User: The target is a ParB-like nuclease domain-containing protein from Rhodobacterales.

Target sequence: MLEKHTVAISAIRVPLKRKKTLCEDKVHKLAESILEDGQTTPIQLRPDGDGYVLIEGLHRLEALRVLGEESVLAYFVRARLH

Starting nanobody, numbered sequentially along the chain: QVQLQESGGGLVQAGGSLKLSCTASGLTSSIKVMGWFRQIARKKREFVASIFVRGGSTNYLDSVKGRFIISRDDAKNTLYLQMNSLKPEDTAVYYCAARSPLTDFSVGSPYDYWGQGTQVTVSS

Computed backbone of the complex, before any changes:
Amino acid sequence: MLEKHTVAISAIRVPLKRKKTLCEDKVHKLAESILEDGQTTPIQLRPDGDGYVLIEGLHRLEALRVLGEESVLAYFVRARLH
Amino acid sequence: QVQLQESGGGLVQAGGSLKLSCTASGLTSSIKVMGWFRQIARKKREFVASIFVRGGSTNYLDSVKGRFIISRDDAKNTLYLQMNSLKPEDTAVYYCAARSPLTDFSVGSPYDYWGQGTQVTVSS
Repeated sequence: MLEKHTVAISAIRVPLKRKKTLCEDKVHKLAESILEDGQTTPIQLRPDGDGYVLIEGLHRLEALRVLGEESVLAYFVRARLH
Repeated sequence: QVQLQESGGGLVQAGGSLKLSCTASGLTSSIKVMGWFRQIARKKREFVASIFVRGGSTNYLDSVKGRFIISRDDAKNTLYLQMNSLKPEDTAVYYCAARSPLTDFSVGSPYDYWGQGTQVTVSS
């Protein structure tokens, strides 16, 4: 069972090609859902040096940023998960 | 660089209204999202409302929905917050904030630019 971690958003890197898939409508709807329900599905991160690389959850991460959140709930996944 | 300056705060009785303004200057064409946040003394800054510059989509804190209206005038580079049916719990310093697009390999802070804040006090 994966353990949940609270991670500073400032420590997360998003590869440039992942940023190209960002859809503002999805971010807006997820921000609304977070405001109403108060819960987020953990995103997936890979530890990388002294920070983390985003594996899954781009729109949820952006929605939390729109809401001014400084931390996020995440699962850590290994580089050889595939 | 972007500079943000709020105005329009003040003292108002419960049930009253105020309209906050935030004028943006500098390299404002890069701004993608603007928002209002508030801080009650000794508490963490709280999200109030946001607007996406391109599409105009808005999000609101549940406790202000139906009472507060965020809007923006592109020609004036000015963000507004119309606050109606004010309650004593709305008392706070209100901050304007703006966010540019993500940079390479870093998420960065949630918002890149912040105003100095304007006090709103709602008496019972």

All structures and binding changes here are a computational model's predictions, not measurements.

What happens with tyrosine in place of the nanobody's Asn59, tryptophan in place of Val107 and glutamate in place of Tyr111? Asn59 in CDR2 hydrogen-bonds to target His28 and Glu32. In CDR3, Val107 rests against target Ile9 and Ile12, and Tyr111 hydrogen-bonds to the target's Val66 backbone.

Reply: The modelled interaction gets much weaker, and no reliable binding arrangement emerges. Added bulk or lost hydrogen bonds could be responsible.

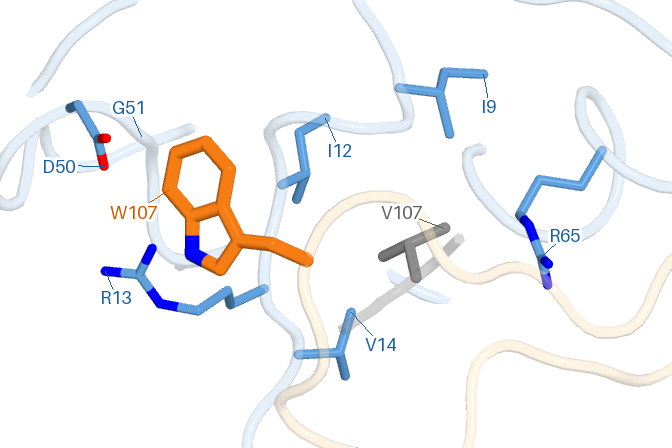
Tryptophan in place of Val107, overlaid on the parent pose near target Ile9 and Ile12, with the old side chain gray, the new orange and target residues blue. These views use one predicted model apiece and draw its polar contacts as dashes; the text follows the consensus of the predictions, so the two can differ.

User: How about serine in place of Phe52, phenylalanine in place of Ser57 and glutamate in place of Asp104? Phe52 in CDR2 contacts target Glu24, Val27, His28 and Val66, Ser57 meets His28, and Asp104 grazes Leu16 and Lys19.

Reply: This candidate scores far below the parent sequence. Its placement is uncertain, perhaps because serine cannot cover the surface that the ring did.

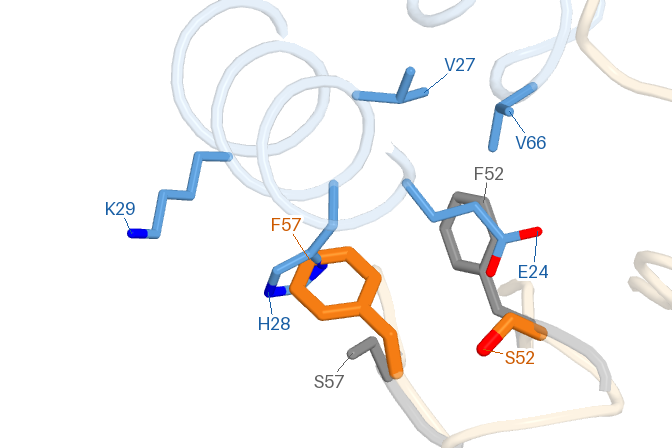
Ser52 and Phe57 overlaid on the parent pose near target Val27 and His28.

User: What about isoleucine in place of Arg99, arginine in place of Ser106 and glutamate in place of Tyr111, all in CDR3? Arg99 forms a salt bridge with target Glu62 but sits beside positively charged Arg65, while Ser106 brushes Ile12, Arg13 and Lys19.

Reply: They are expected to hurt badly, leaving no trustworthy pose. Glu111 recurs from the first candidate, making it a suspect.

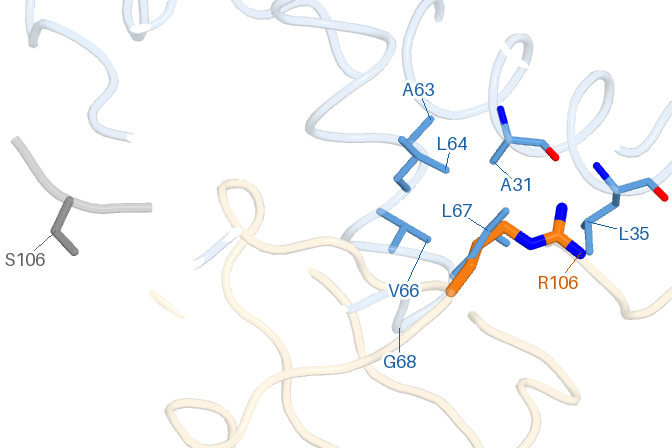
Arg106 overlaid on the parent pose, with target Leu35, Val66 and Leu67.

User: And tyrosine in place of Phe52, isoleucine in place of Arg99 and histidine in place of Phe105, which skims target Val14 and Lys19?

Reply: The score is essentially unchanged, so the parent sequence stays. Tyr52 keeps only target Glu24, His105 grazes Lys19, and Ile99 lies against Arg65 and Val66. The salt bridge to Glu62 appears dispensable, possibly because the repulsion from Arg65 goes with it.

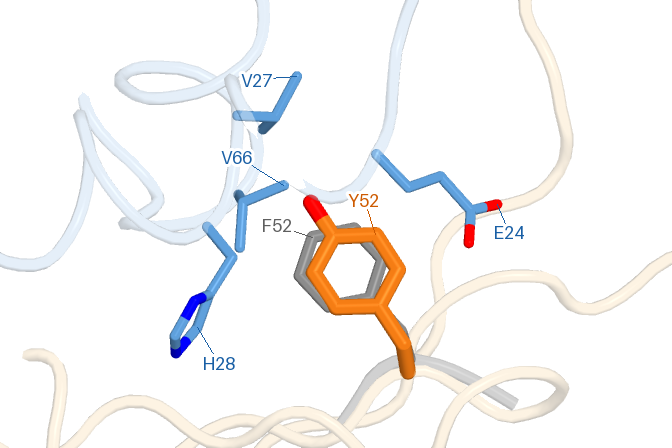
Tyrosine in place of Phe52, with target Glu24, Val27 and His28.

User: Does anything change with proline in place of Arg99 and phenylalanine in place of Tyr111, removing the side chains' polar links to target Glu62 and Val66?

Reply: The pair is far inferior by the score, with no dependable pose. Proline may distort CDR3, though the missing hydroxyl could also matter.

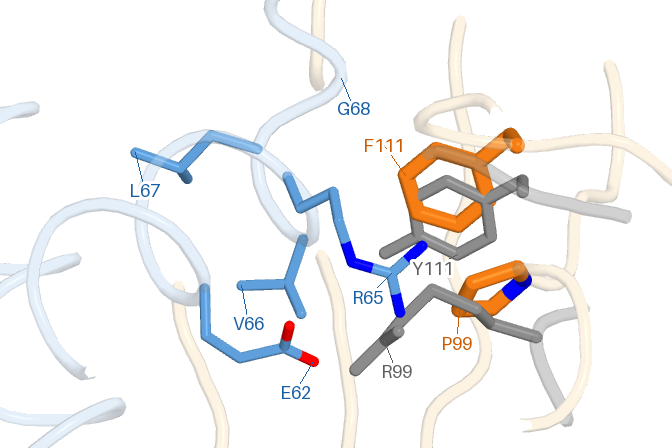
Pro99 and Phe111 with target Glu62, Arg65 and Val66.

User: Within CDR2, what about arginine in place of Ser50, leucine in place of Phe52 and aspartate in place of Ser57? Ser50 only just reaches target Val66.

Reply: The modelled interaction becomes far weaker and the placement unclear. Arginine may crowd the interface, and aspartate may suit the acidic surroundings of target His28 poorly.

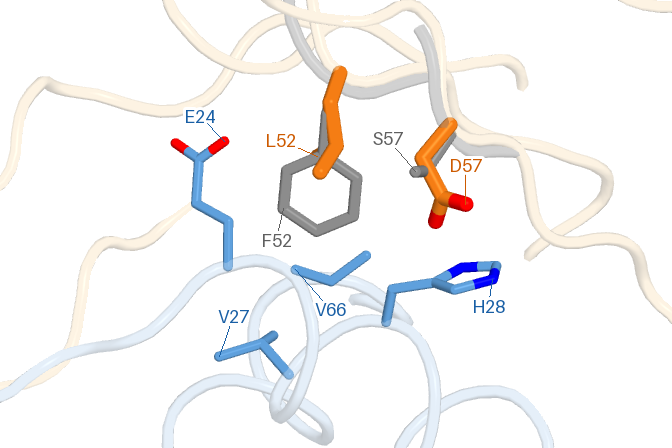
Leu52 and Asp57 overlaid on the parent pose near target Glu24 and His28.

User: Suppose we have arginine in place of Ser57, beside target His28, and alanine in place of Gly108, which lightly touches Ser10 and Arg65 from CDR3?

Reply: That scores well below the parent sequence. Without a credible pose, contacts cannot explain the drop.

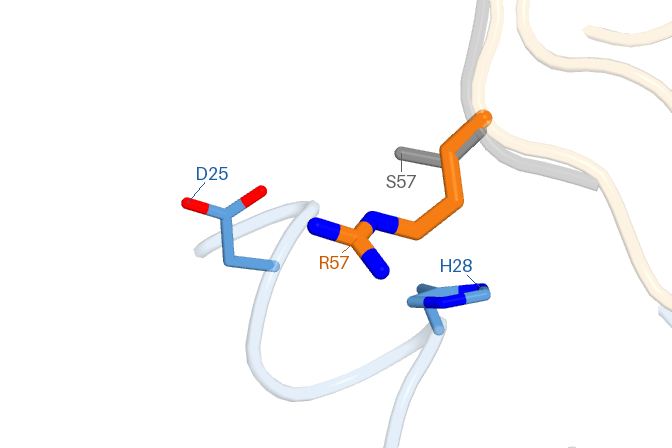
Arg57 overlaid on the parent pose near target Asp25 and His28.

User: And lysine in place of Ser57, again with alanine in place of Gly108?

Reply: This too is expected to hurt greatly, and its pose is unresolved. The loop may need glycine's flexibility, but both candidates also add positive charge at 57.

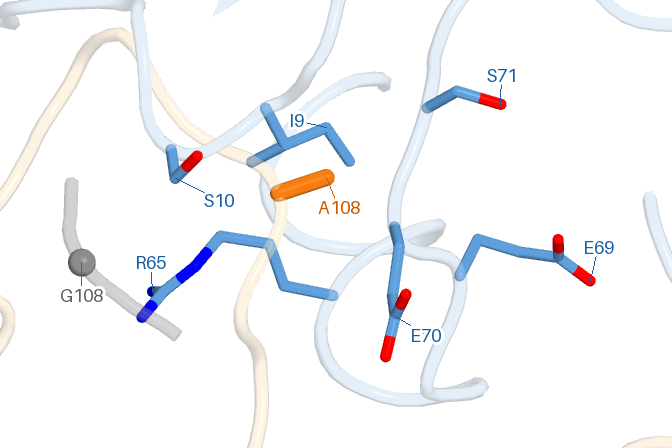
Ala108 overlaid on the parent pose near target Ser10 and Arg65.

User: What about arginine in place of Ser50, glutamine in place of Phe52 and valine in place of Tyr111, all positions touching target Val66?

Reply: By the score it is greatly inferior, with no convincing pose. Losing both rings may strip away too much packing, and Arg50 is again a suspect.

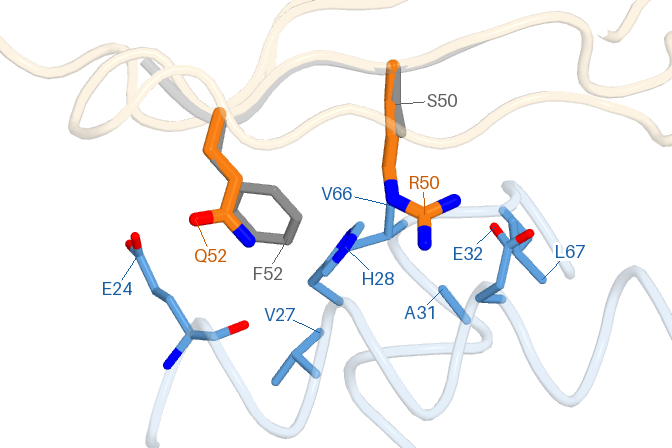
Arg50 and Gln52 overlaid on the parent pose near target His28 and Val66.

User: How about tyrosine in place of Lys32, a CDR1 residue without a lasting target contact, and arginine in place of Ser57, next to target His28?

Reply: The modelled interaction gets much stronger, and this becomes the parent sequence. Tyr32 lies against target Glu24 and hydrogen-bonds to Glu62, while Arg57 keeps His28 and forms a salt bridge with Asp25. These links to acidic residues plausibly outweigh the loss of the nanobody's Phe52 and Thr103 contacts with target Val66 and Lys19. Arginine's earlier poor result may reflect Ala108 or the absence of Tyr32.

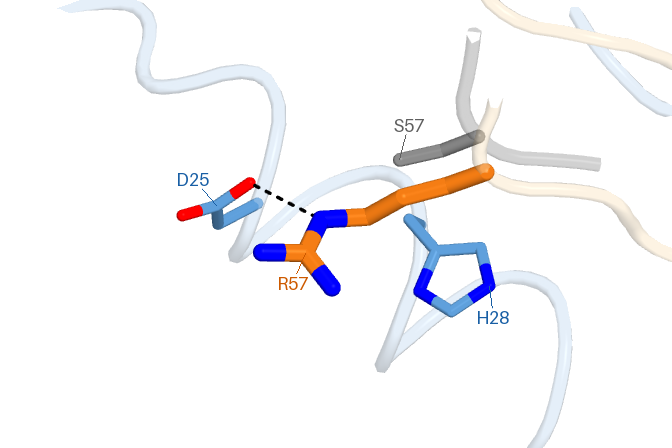
Arginine in place of Ser57, with target Asp25 and His28.

User: On that parent, what about leucine in place of Arg99, glycine in place of Ser109 and serine in place of Tyr111? Arg99 sits by target Glu62 and Arg65, Ser109 grazes Arg65, and Tyr111 bonds to and leans on Val66.

Reply: The candidate scores above the parent sequence and replaces it. The pose shifts: Leu99 nestles against target Arg65 and Val66, Gly109 makes no steady contact, and both Ser111 and the nanobody's Ser100 form backbone hydrogen bonds with Arg65. Framework Lys44 gains a salt bridge to target Glu69. Relieving repulsion and letting CDR3 resettle probably help, though no mutation earns the credit alone.

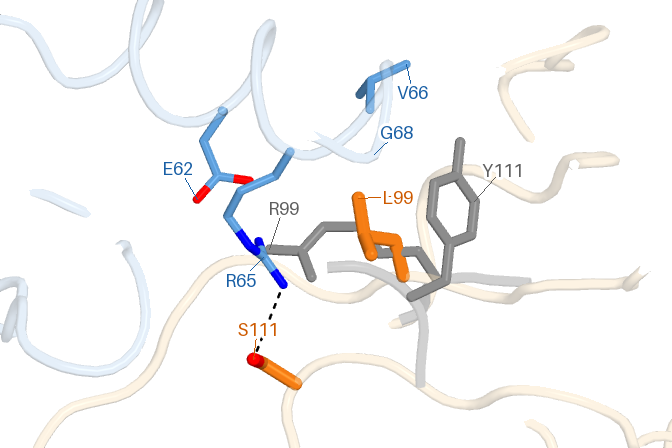
Leu99 and Ser111 with target Arg65 and Val66.

User: What about leucine in place of Phe52, which now covers target Glu24, Val27 and His28, and valine in place of Leu99, against Arg65 and Val66?

Reply: The modelled interaction weakens sharply. Leu52 trades target Val27 for Asp25, Val99 scarcely reaches Arg65, and the nanobody's Arg57 loses its salt bridge. The smaller side chains seem to fill these sites less well.

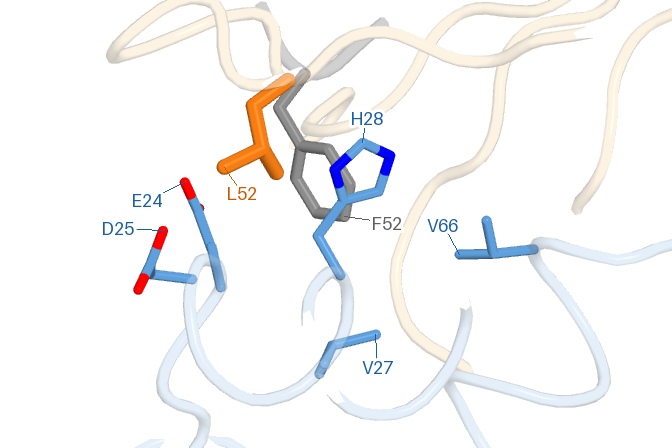
Leucine in place of Phe52, with target Glu24, Asp25, Val27 and His28.

User: And threonine in place of Val33, serine in place of Val53 and leucine in place of Arg57? Val33 in CDR1 touches target Val66, Val53 has no regular partner, and Arg57 pairs with Asp25.

Reply: These score far below the parent sequence. Thr33 keeps its contact and Ser53 hydrogen-bonds to target Glu24, but Leu57 cannot form the salt bridge. The pose moves and the nanobody's Tyr32 loses its partners, which likely adds to the cost.

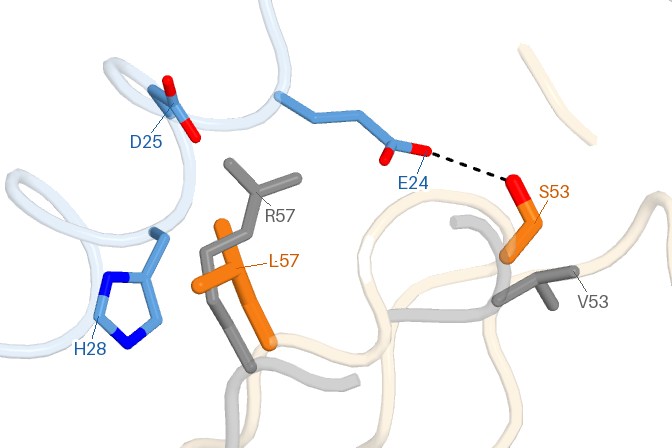
Ser53 and Leu57 with target Glu24, Asp25 and His28.

User: How about histidine in place of Asn59, which bonds to target His28 and Glu32, and glycine in place of Val107, now against Leu16?

Reply: They are expected to hurt. His59 bonds to target His28 and reaches Ala31 and Leu35, but the hydrogen bond to Glu32 disappears, as does framework Lys65's salt bridge to it. Gly107 lets go of Leu16. The extra packing apparently cannot repay those losses.

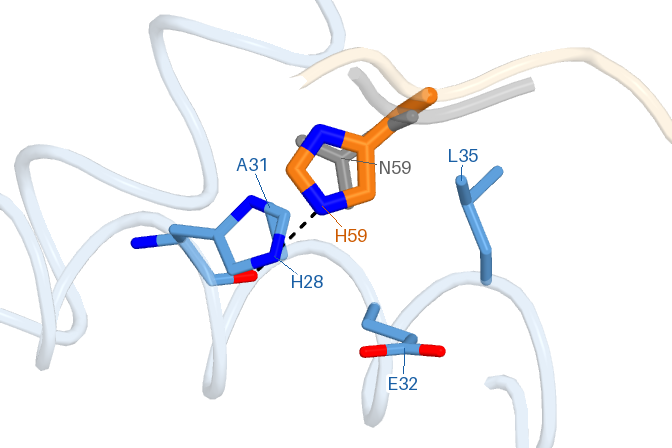
Histidine in place of Asn59, with target His28, Ala31, Glu32 and Leu35.

User: What about phenylalanine in place of Tyr32 and valine in place of Leu102? Tyr32 touches target Leu22 and Glu24 and bonds to Glu62. Leu102 in CDR3 contacts Val14 and Arg65, with a backbone hydrogen bond to Glu62.

Reply: This candidate is inferior by the score. Val102 keeps those contacts and adds target Leu61, while Phe32 gains Val66 but loses Leu22 and the Glu62 bond. The missing hydroxyl is the likelier cause.

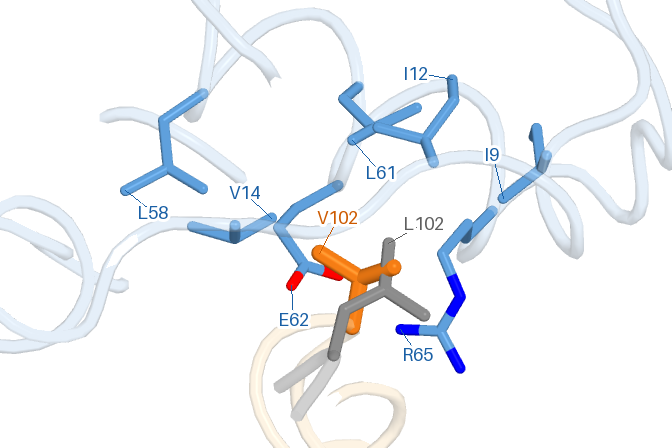
Valine in place of Leu102, with target Val14, Leu61, Glu62 and Arg65.

User: And valine in place of Thr58, which has a backbone hydrogen bond with target His28, plus aspartate in place of Thr103, which grazes Val14 and Lys19?

Reply: The modelled interaction holds about level, and the parent sequence stays. Val58 preserves the backbone bond, and Asp103 forms a salt bridge with target Lys19. That pairing may be too exposed to water to add much.

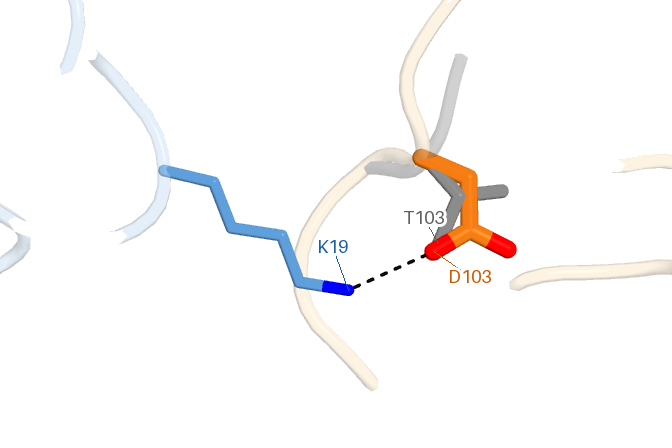
Aspartate in place of Thr103, with target Lys19.

User: What about tryptophan in place of Pro101, tyrosine in place of Leu102 and glutamine in place of Ser111? Pro101 rests on target Lys19 and Leu22, and the other two contact Arg65.

Reply: The candidate scores below the parent sequence. Trp101 additionally reaches target Leu58 and Glu62, but Tyr102 is left with only Lys19, and Gln111 loses the backbone bond to Arg65. The larger residues probably unseat CDR3.

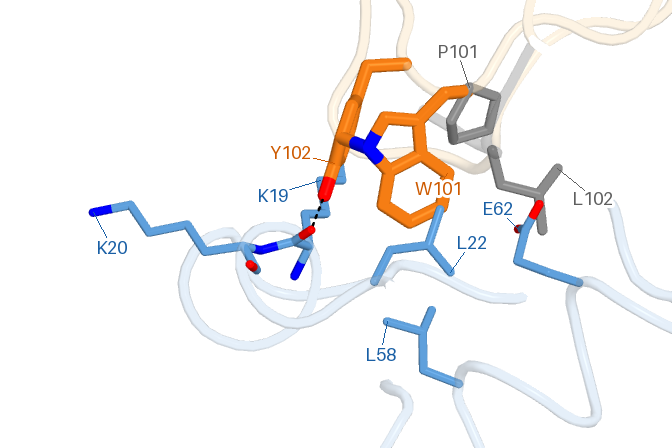
Trp101 and Tyr102 near target Lys19, Leu22 and Glu62, with the parent overlaid on the new pose.

User: How about lysine in place of Arg57, glutamine in place of Leu102 and aspartate in place of Ser111, at the contacts with target Asp25, Val14 and Arg65 respectively?

Reply: A much weaker interaction is modelled. None of the new residues holds a persistent target contact. Positive charge alone may be insufficient at 57, and glutamine may be too polar for 102.

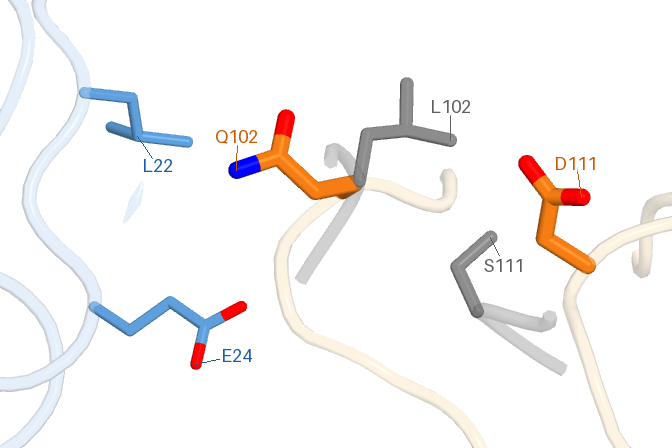
Gln102 and Asp111 with target Leu22 and Glu24, the parent overlaid on the new pose.

User: And leucine in place of Tyr32, arginine in place of Ser100 and lysine in place of Asp104? These currently meet target Glu62, Arg65 and Arg13 respectively.

Reply: They are expected to hurt severely, and no reliable pose remains. Leucine lacks tyrosine's hydroxyl, and the new positive charges may repel the target's arginines.

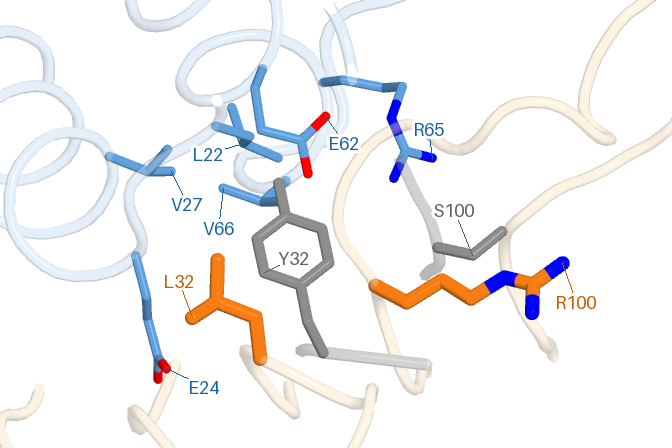
Leu32 and Arg100 with target Glu24, Glu62 and Arg65.

User: Which design comes out best, and what does this target want?

Reply: The best carries Tyr32, Arg57, Leu99, Gly109 and Ser111, and scores far above the start, with a confidently predicted interface.

Its sequence is: QVQLQESGGGLVQAGGSLKLSCTASGLTSSIYVMGWFRQIARKKREFVASIFVRGGRTNYLDSVKGRFIISRDDAKNTLYLQMNSLKPEDTAVYYCAALSPLTDFSVGGPSDYWGQGTQVTVSS

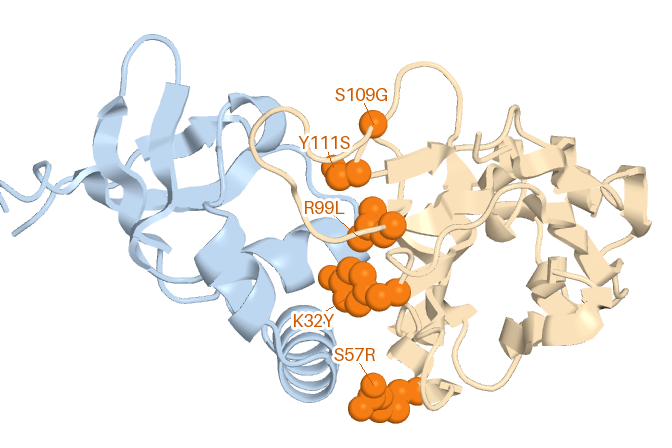
The final complex, with the target pale blue, the nanobody pale orange and changed side chains as orange spheres.

The predictions favor polar partners for the target's acidic helix residues: the nanobody's Tyr32 for Glu62, Arg57 for Asp25, and Asn59 and Lys65 for Glu32. They favor an aromatic ring at nanobody position 52, while framework Phe37 and Phe47, never varied, cover target Leu67.

Around target Arg65, they favor an uncharged stretch of CDR3, with leucine at 99, a medium-sized nonpolar residue at 102 and backbone hydrogen bonds through 100 and 111.

They disfavor added positive charge near the target's arginines, bulky rings at 101 and 102, acidic residues at 111, arginine at 50 and alanine at 108. Because every candidate combines mutations, these preferences remain inferences.